# Mutating a nanobody against a Sphingomonas GAF domain-containing protein

The target is a GAF domain-containing protein from Sphingomonas: MSFATGLRKALDLRRADVVAELRRGDSLEDILNRHLLTVEEMSDSEILTSVLILSPDGKRLTHGAAPSLPKSYREAIDGSEIGPATGSCGTAAYLGRPVYVTDIATDPLWAAYRDLALPHGLRACWSTPIRRNEGGVMGTFAIYHRNRTGPTRDELNSIEIITDNVAEAITYARKT

The starting nanobody, numbered sequentially along its chain, is: EVQLVESGGGLVQAGGSLRLSCVASGITSGMDFAAWYRQPPGNERDWVATILEDFLIYADSVKGRFTVSRDNAKNTLYLQMNSLEPEDTATYYCWDNEDVIWGQGTLVTVSS

All structures and binding outcomes here are computed rather than measured.

## F33R/V100I

In the starting nanobody, the first parent, F33 of CDR1 rests against target R97, V99 and L109, and V100 of CDR3 against target Y100 and P151. F33R/V100I yields a far looser predicted binder, with no reliable placement. Arginine may be repelled by target R97, although neither mutation is tested alone.

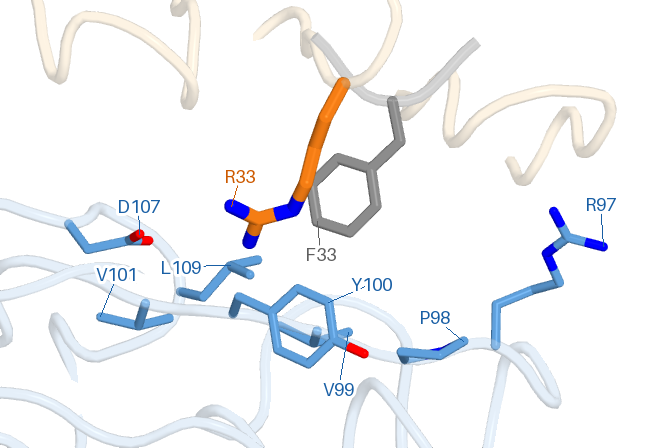
F33R near target R97, V99 and L109, with the old side chain gray, the new one orange and target residues blue. Here and below, any dashes link polar atoms that lie close in one sampled model; the text counts only contacts that most of the models share.

## F33E/W95L

This step puts an acid in place of F33, beside target V99 and L109, and replaces CDR3 W95, which grazes target Y100. The variant shows greatly reduced predicted binding. Its pose is uncertain, but failure with either charge suggests that position 33 needs a neutral residue.

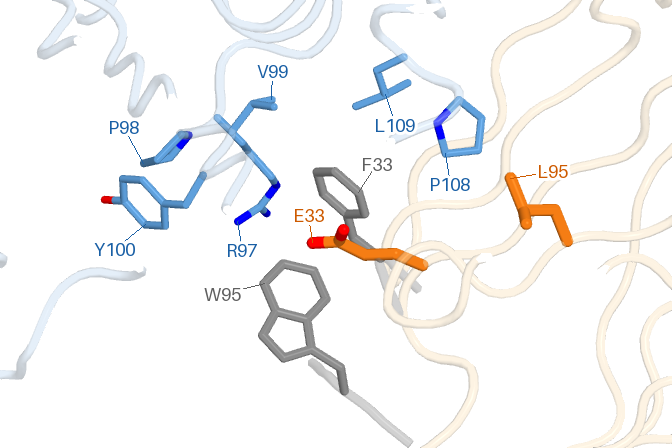
F33E/W95L with target R97, V99, Y100 and L109.

## E53K/I57T

In CDR2, E53 touches target L95 and forms a salt bridge with target R97, while I57 skims target P108 and L109. Against E53K/I57T, the parent is expected to remain much the better binder. No dependable complex emerges, perhaps because lysine turns attraction to the arginine into repulsion.

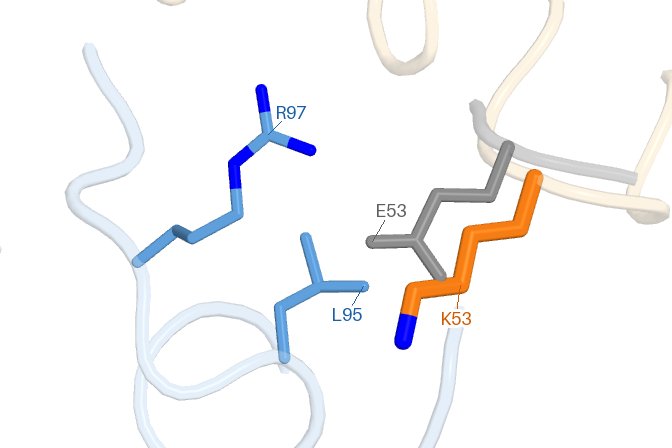
E53K beside target L95 and R97.

## F33H/E98D

Binder F33 lies against target R97, V99 and L109, and CDR3 E98 pairs with the same arginine. F33H/E98D yields a tighter predicted binder and becomes the parent. H33 keeps the V99 contact and D98 the salt bridge. A more polar ring or a shorter acid may fit better beside the arginine, but the contacts do not explain the gain.

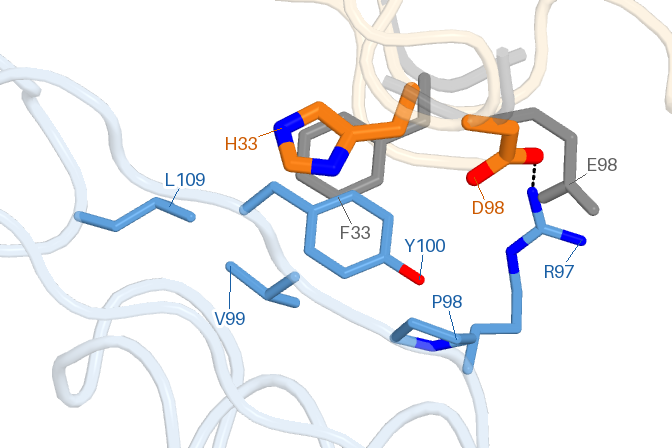
F33H/E98D with target R97, V99 and L109.

## D32T/N97I

D32 in CDR1 forms a salt bridge with target R97, and N97 in CDR3 hydrogen-bonds to the backbone of target P98 and Y100. The D32T/N97I variant shows sharply reduced predicted binding. It cannot be placed with confidence, plausibly because threonine lacks the charge and isoleucine the hydrogen-bonding amide.

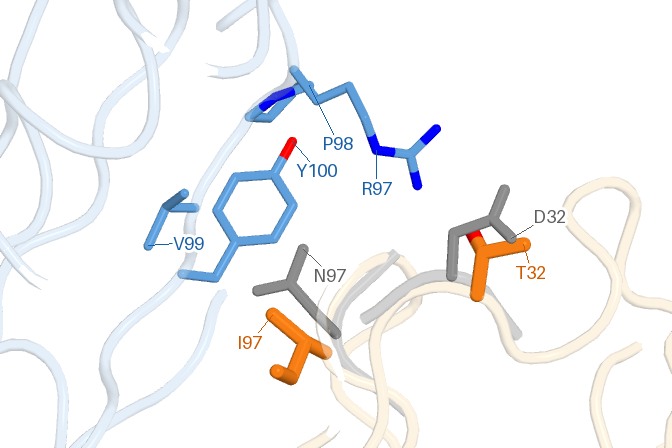
D32T/N97I laid onto the parent's pose, with target R97, P98 and Y100.

## W95M/D99N

Within CDR3, W95 only brushes target Y100, and D99 has no lasting target contact. After W95M/D99N, the parent is still predicted to bind better. M95 grazes target T102, and binder L52 and I57 gain packing. However, binder N97 loses its backbone hydrogen bonds and framework E44 its salt bridge to target R148, so the replaced residues may support the interface indirectly.

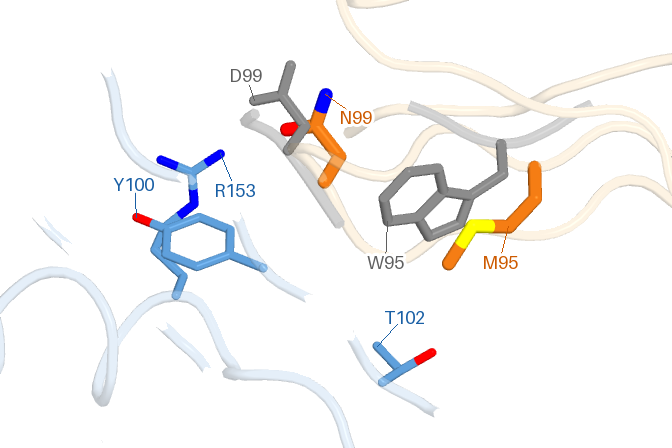
W95M/D99N with target Y100, T102 and R153.

## F55L/I57F

In CDR2, F55 contacts target P84 and Y94, whereas I57 scarcely reaches target P108 and L109. F55L/I57F yields a tighter predicted binder and is carried forward. L55 retains P84, and F57 covers target A85, P108 and L109. Binder T50 also gains target P108, and V100 gains target L156. The ring at 57 probably fills a nonpolar patch that isoleucine leaves open, though L55 may contribute.

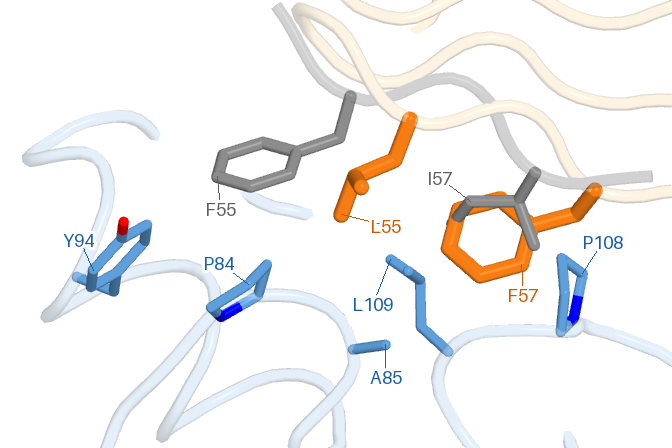
F55L/I57F with target P84, A85, Y94, P108 and L109.

## L55E/F57G

The new parent's L55 sits on target P84, and its F57 on target A85, P108 and L109. The L55E/F57G variant shows much weaker predicted binding and has no trustworthy pose. Removing the ring and bringing a charge to this nonpolar surface could both be costly.

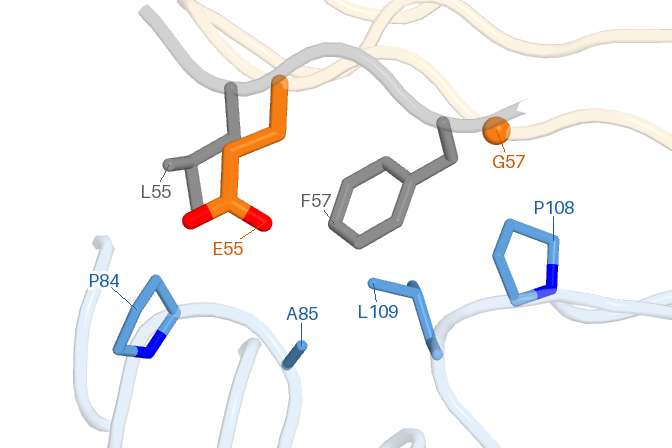
L55E/F57G with target P84, A85, P108 and L109.

## L52I/F57L

CDR2 L52 contacts target L95 and L109, while F57 spans target A85, P108 and L109. If L52I/F57L goes ahead, the parent is expected to be the better binder. I52 keeps its partners, but L57 holds only P108, and binder T50 loses that proline. Reduced coverage at 57 seems the likelier cause.

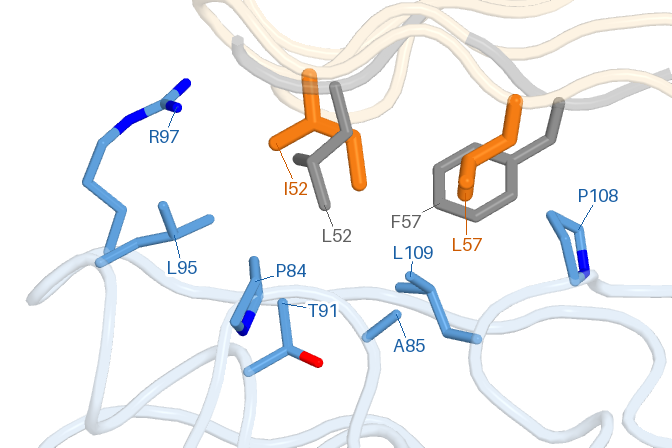
L52I/F57L with target A85, L95, P108 and L109.

## L55V/N97R

Binder L55 touches target P84, and N97 bonds to the target backbone at P98 and Y100. L55V/N97R yields a far looser predicted binder. The new arginine keeps the Y100 bond, pairs with target D107 and touches target L109, but the P98 bond disappears, and V55 has no steady contact. The added salt bridge apparently cannot offset these losses.

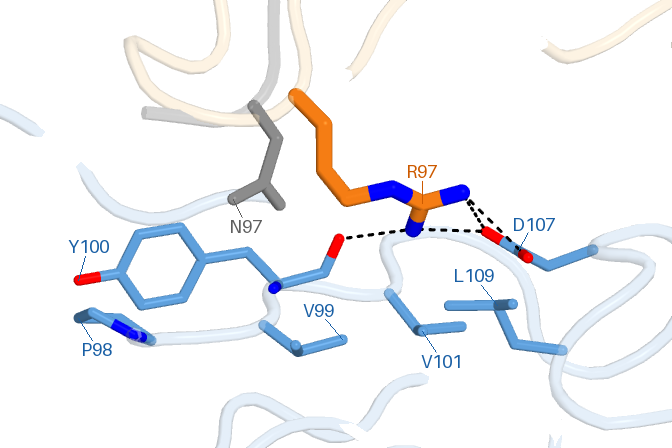
N97R with target P98, Y100, D107 and L109.

## D32Q/H33V

In the current parent, D32 and H33 lightly touch target R97, and H33 also skims target V99 and L109. The D32Q/H33V variant shows greatly reduced predicted binding. Q32 packs against R97, V33 makes only glancing contacts, and binder T50 and F57 lose target P108 and L109, respectively. A ring at 33 may help to seat CDR2.

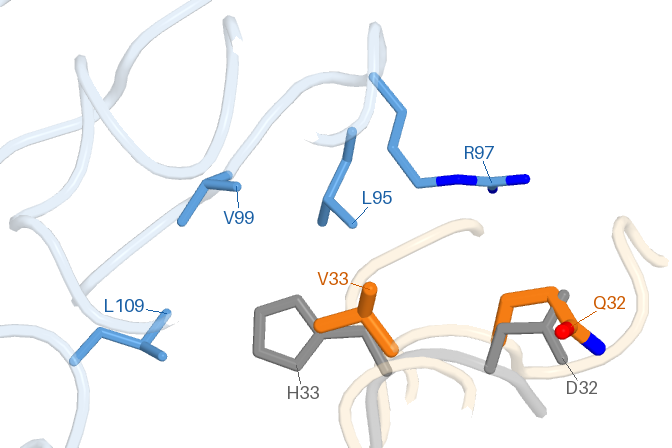
D32Q/H33V with target L95, R97, V99 and L109.

## L52W/N97L

Binder L52 lies on target L95 and L109, and N97 bonds to the target backbone. Against L52W/N97L, the parent is predicted to bind far better. The variant's placement is unresolved. Tryptophan may be too bulky, and leucine, like isoleucine earlier, cannot make side-chain hydrogen bonds.

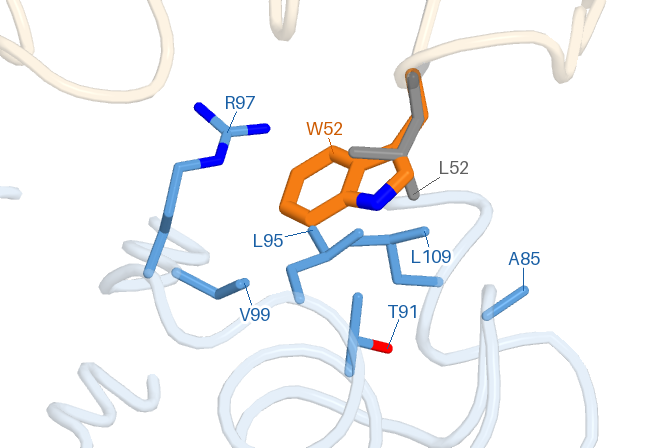
L52W laid onto the parent's pose, with target T91, L95 and L109.

## T50S/L52R

In CDR2, T50 meets target P108, and L52 meets target L95 and L109. T50S/L52R yields a much looser predicted binder, without a convincing complex. Serine gives up a methyl group and arginine brings charge between leucines, either of which could spoil nonpolar packing.

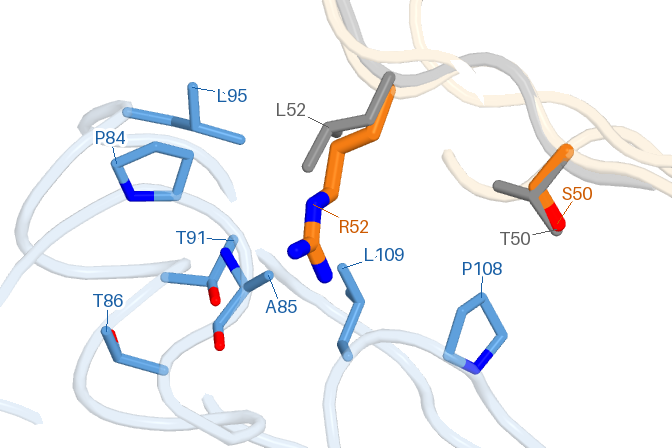
T50S/L52R laid onto the parent's pose, with target L95, P108 and L109.

## D32G/T50D

Binder D32 grazes target R97, and T50 rests on target P108. The D32G/T50D variant shows severely reduced predicted binding and no reliable pose. Glycine may loosen CDR1, while aspartate is probably a poor partner for the proline ring.

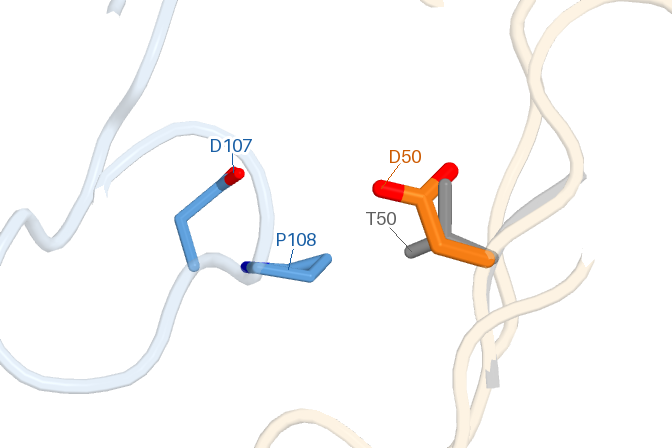
T50D beside target D107 and P108.

## T50V/V100I

Binder T50 contacts target P108, and V100 fits among target Y100, P151 and L156. With T50V/V100I, the parent is expected to stay the stronger binder. V50 keeps P108 and framework W47 gains target T106, but I100 retains only P151, and binder N97 loses its bond to target P98. The larger residue at 100 may displace CDR3.

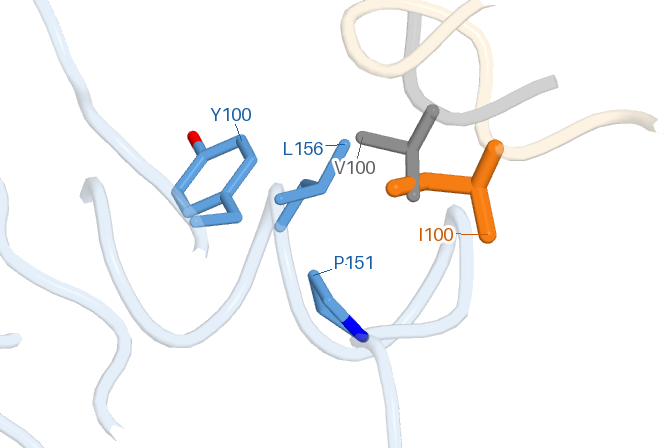
V100I with target Y100, P151 and L156.

## E53D/W95P

Binder E53 reaches target L95 and R97, while W95 skims target Y100. E53D/W95P yields a far looser predicted binder whose position is uncertain. Proline may distort the base of CDR3, and the effect of the shorter acid cannot be separated from it.

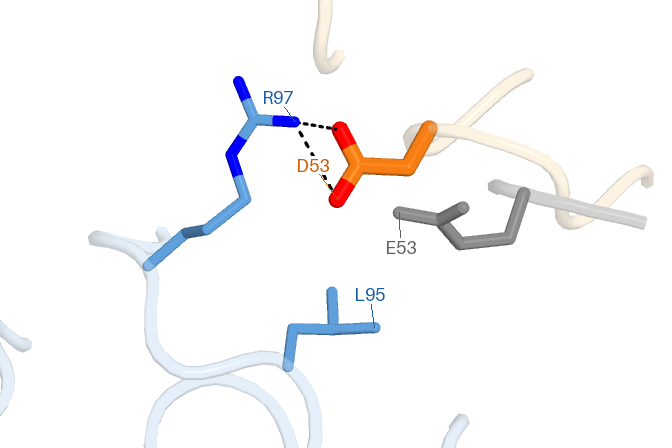
E53D beside target L95 and R97.

## D32F/F57W

Binder D32 has only marginal contact with target R97, and F57 covers target A85, P108 and L109. The D32F/F57W variant shows improved predicted binding and becomes the parent. F32 packs against target L95 and R97, and W57 keeps the partners of F57. Binder E53 loses both L95 and its salt bridge, so broader aromatic packing at either position may outweigh that ion pair.

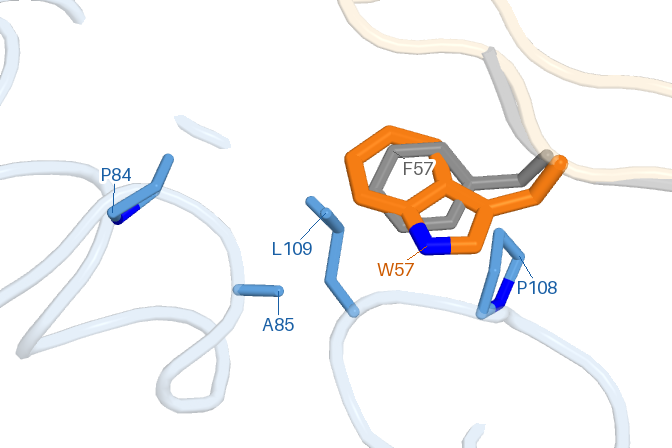
F57W with target A85, P108 and L109.

## F32H/L52F

Binder F32 and L52 both lean on target L95, and F32 also on target R97. If F32H/L52F goes ahead, the parent is predicted to be by far the better binder. No credible pose results. As with tryptophan, a ring at 52 may crowd the site, and histidine may pack less well at 32.

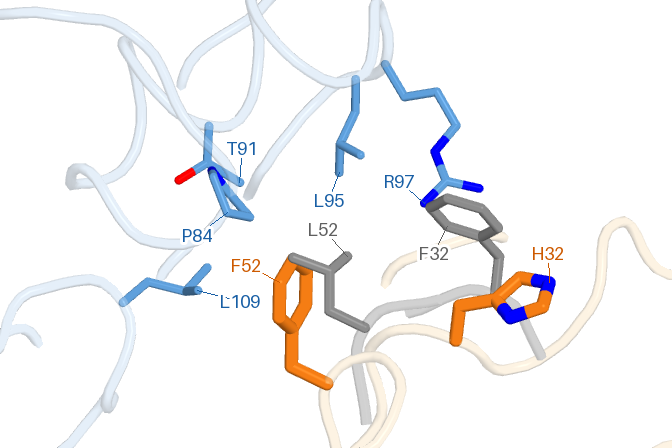
F32H/L52F with target L95, R97 and L109.

## D32F/F33H/F55L/I57W/E98D

The best design overall, predicted to bind far better than the starting nanobody, is: EVQLVESGGGLVQAGGSLRLSCVASGITSGMFHAAWYRQPPGNERDWVATILEDLLWYADSVKGRFTVSRDNAKNTLYLQMNSLEPEDTATYYCWDNDDVIWGQGTLVTVSS

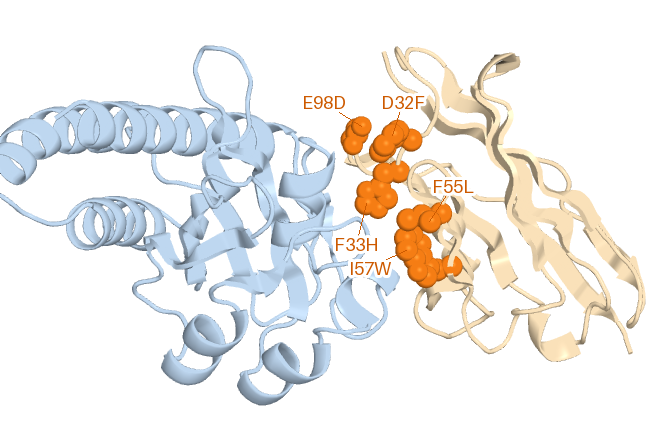
The final complex, with the target pale blue, the binder pale orange and side chains that differ from the start as orange spheres.

The predictions favor nonpolar packing supported by specific polar contacts. In this confidently modelled complex, aromatic residues suit binder position 32, against target L95 and R97, and position 57, against target A85, P108 and L109. Binder leucines 52 and 55 meet target L95 and P84, binder W47 and T50 share target P108, and a compact valine at 100 fits target Y100, P151 and L156. Binder N97 supplies hydrogen bonds to the target backbone, while the acids D98 and E44 pair with target R97 and R148.

The predictions also favor keeping binder H33 and W95. They disfavor charge at 33, 50, 52 or 55, rings at 52, small side chains at 57 and replacement of N97. Because every step pairs mutations, each preference for a single position remains an inference.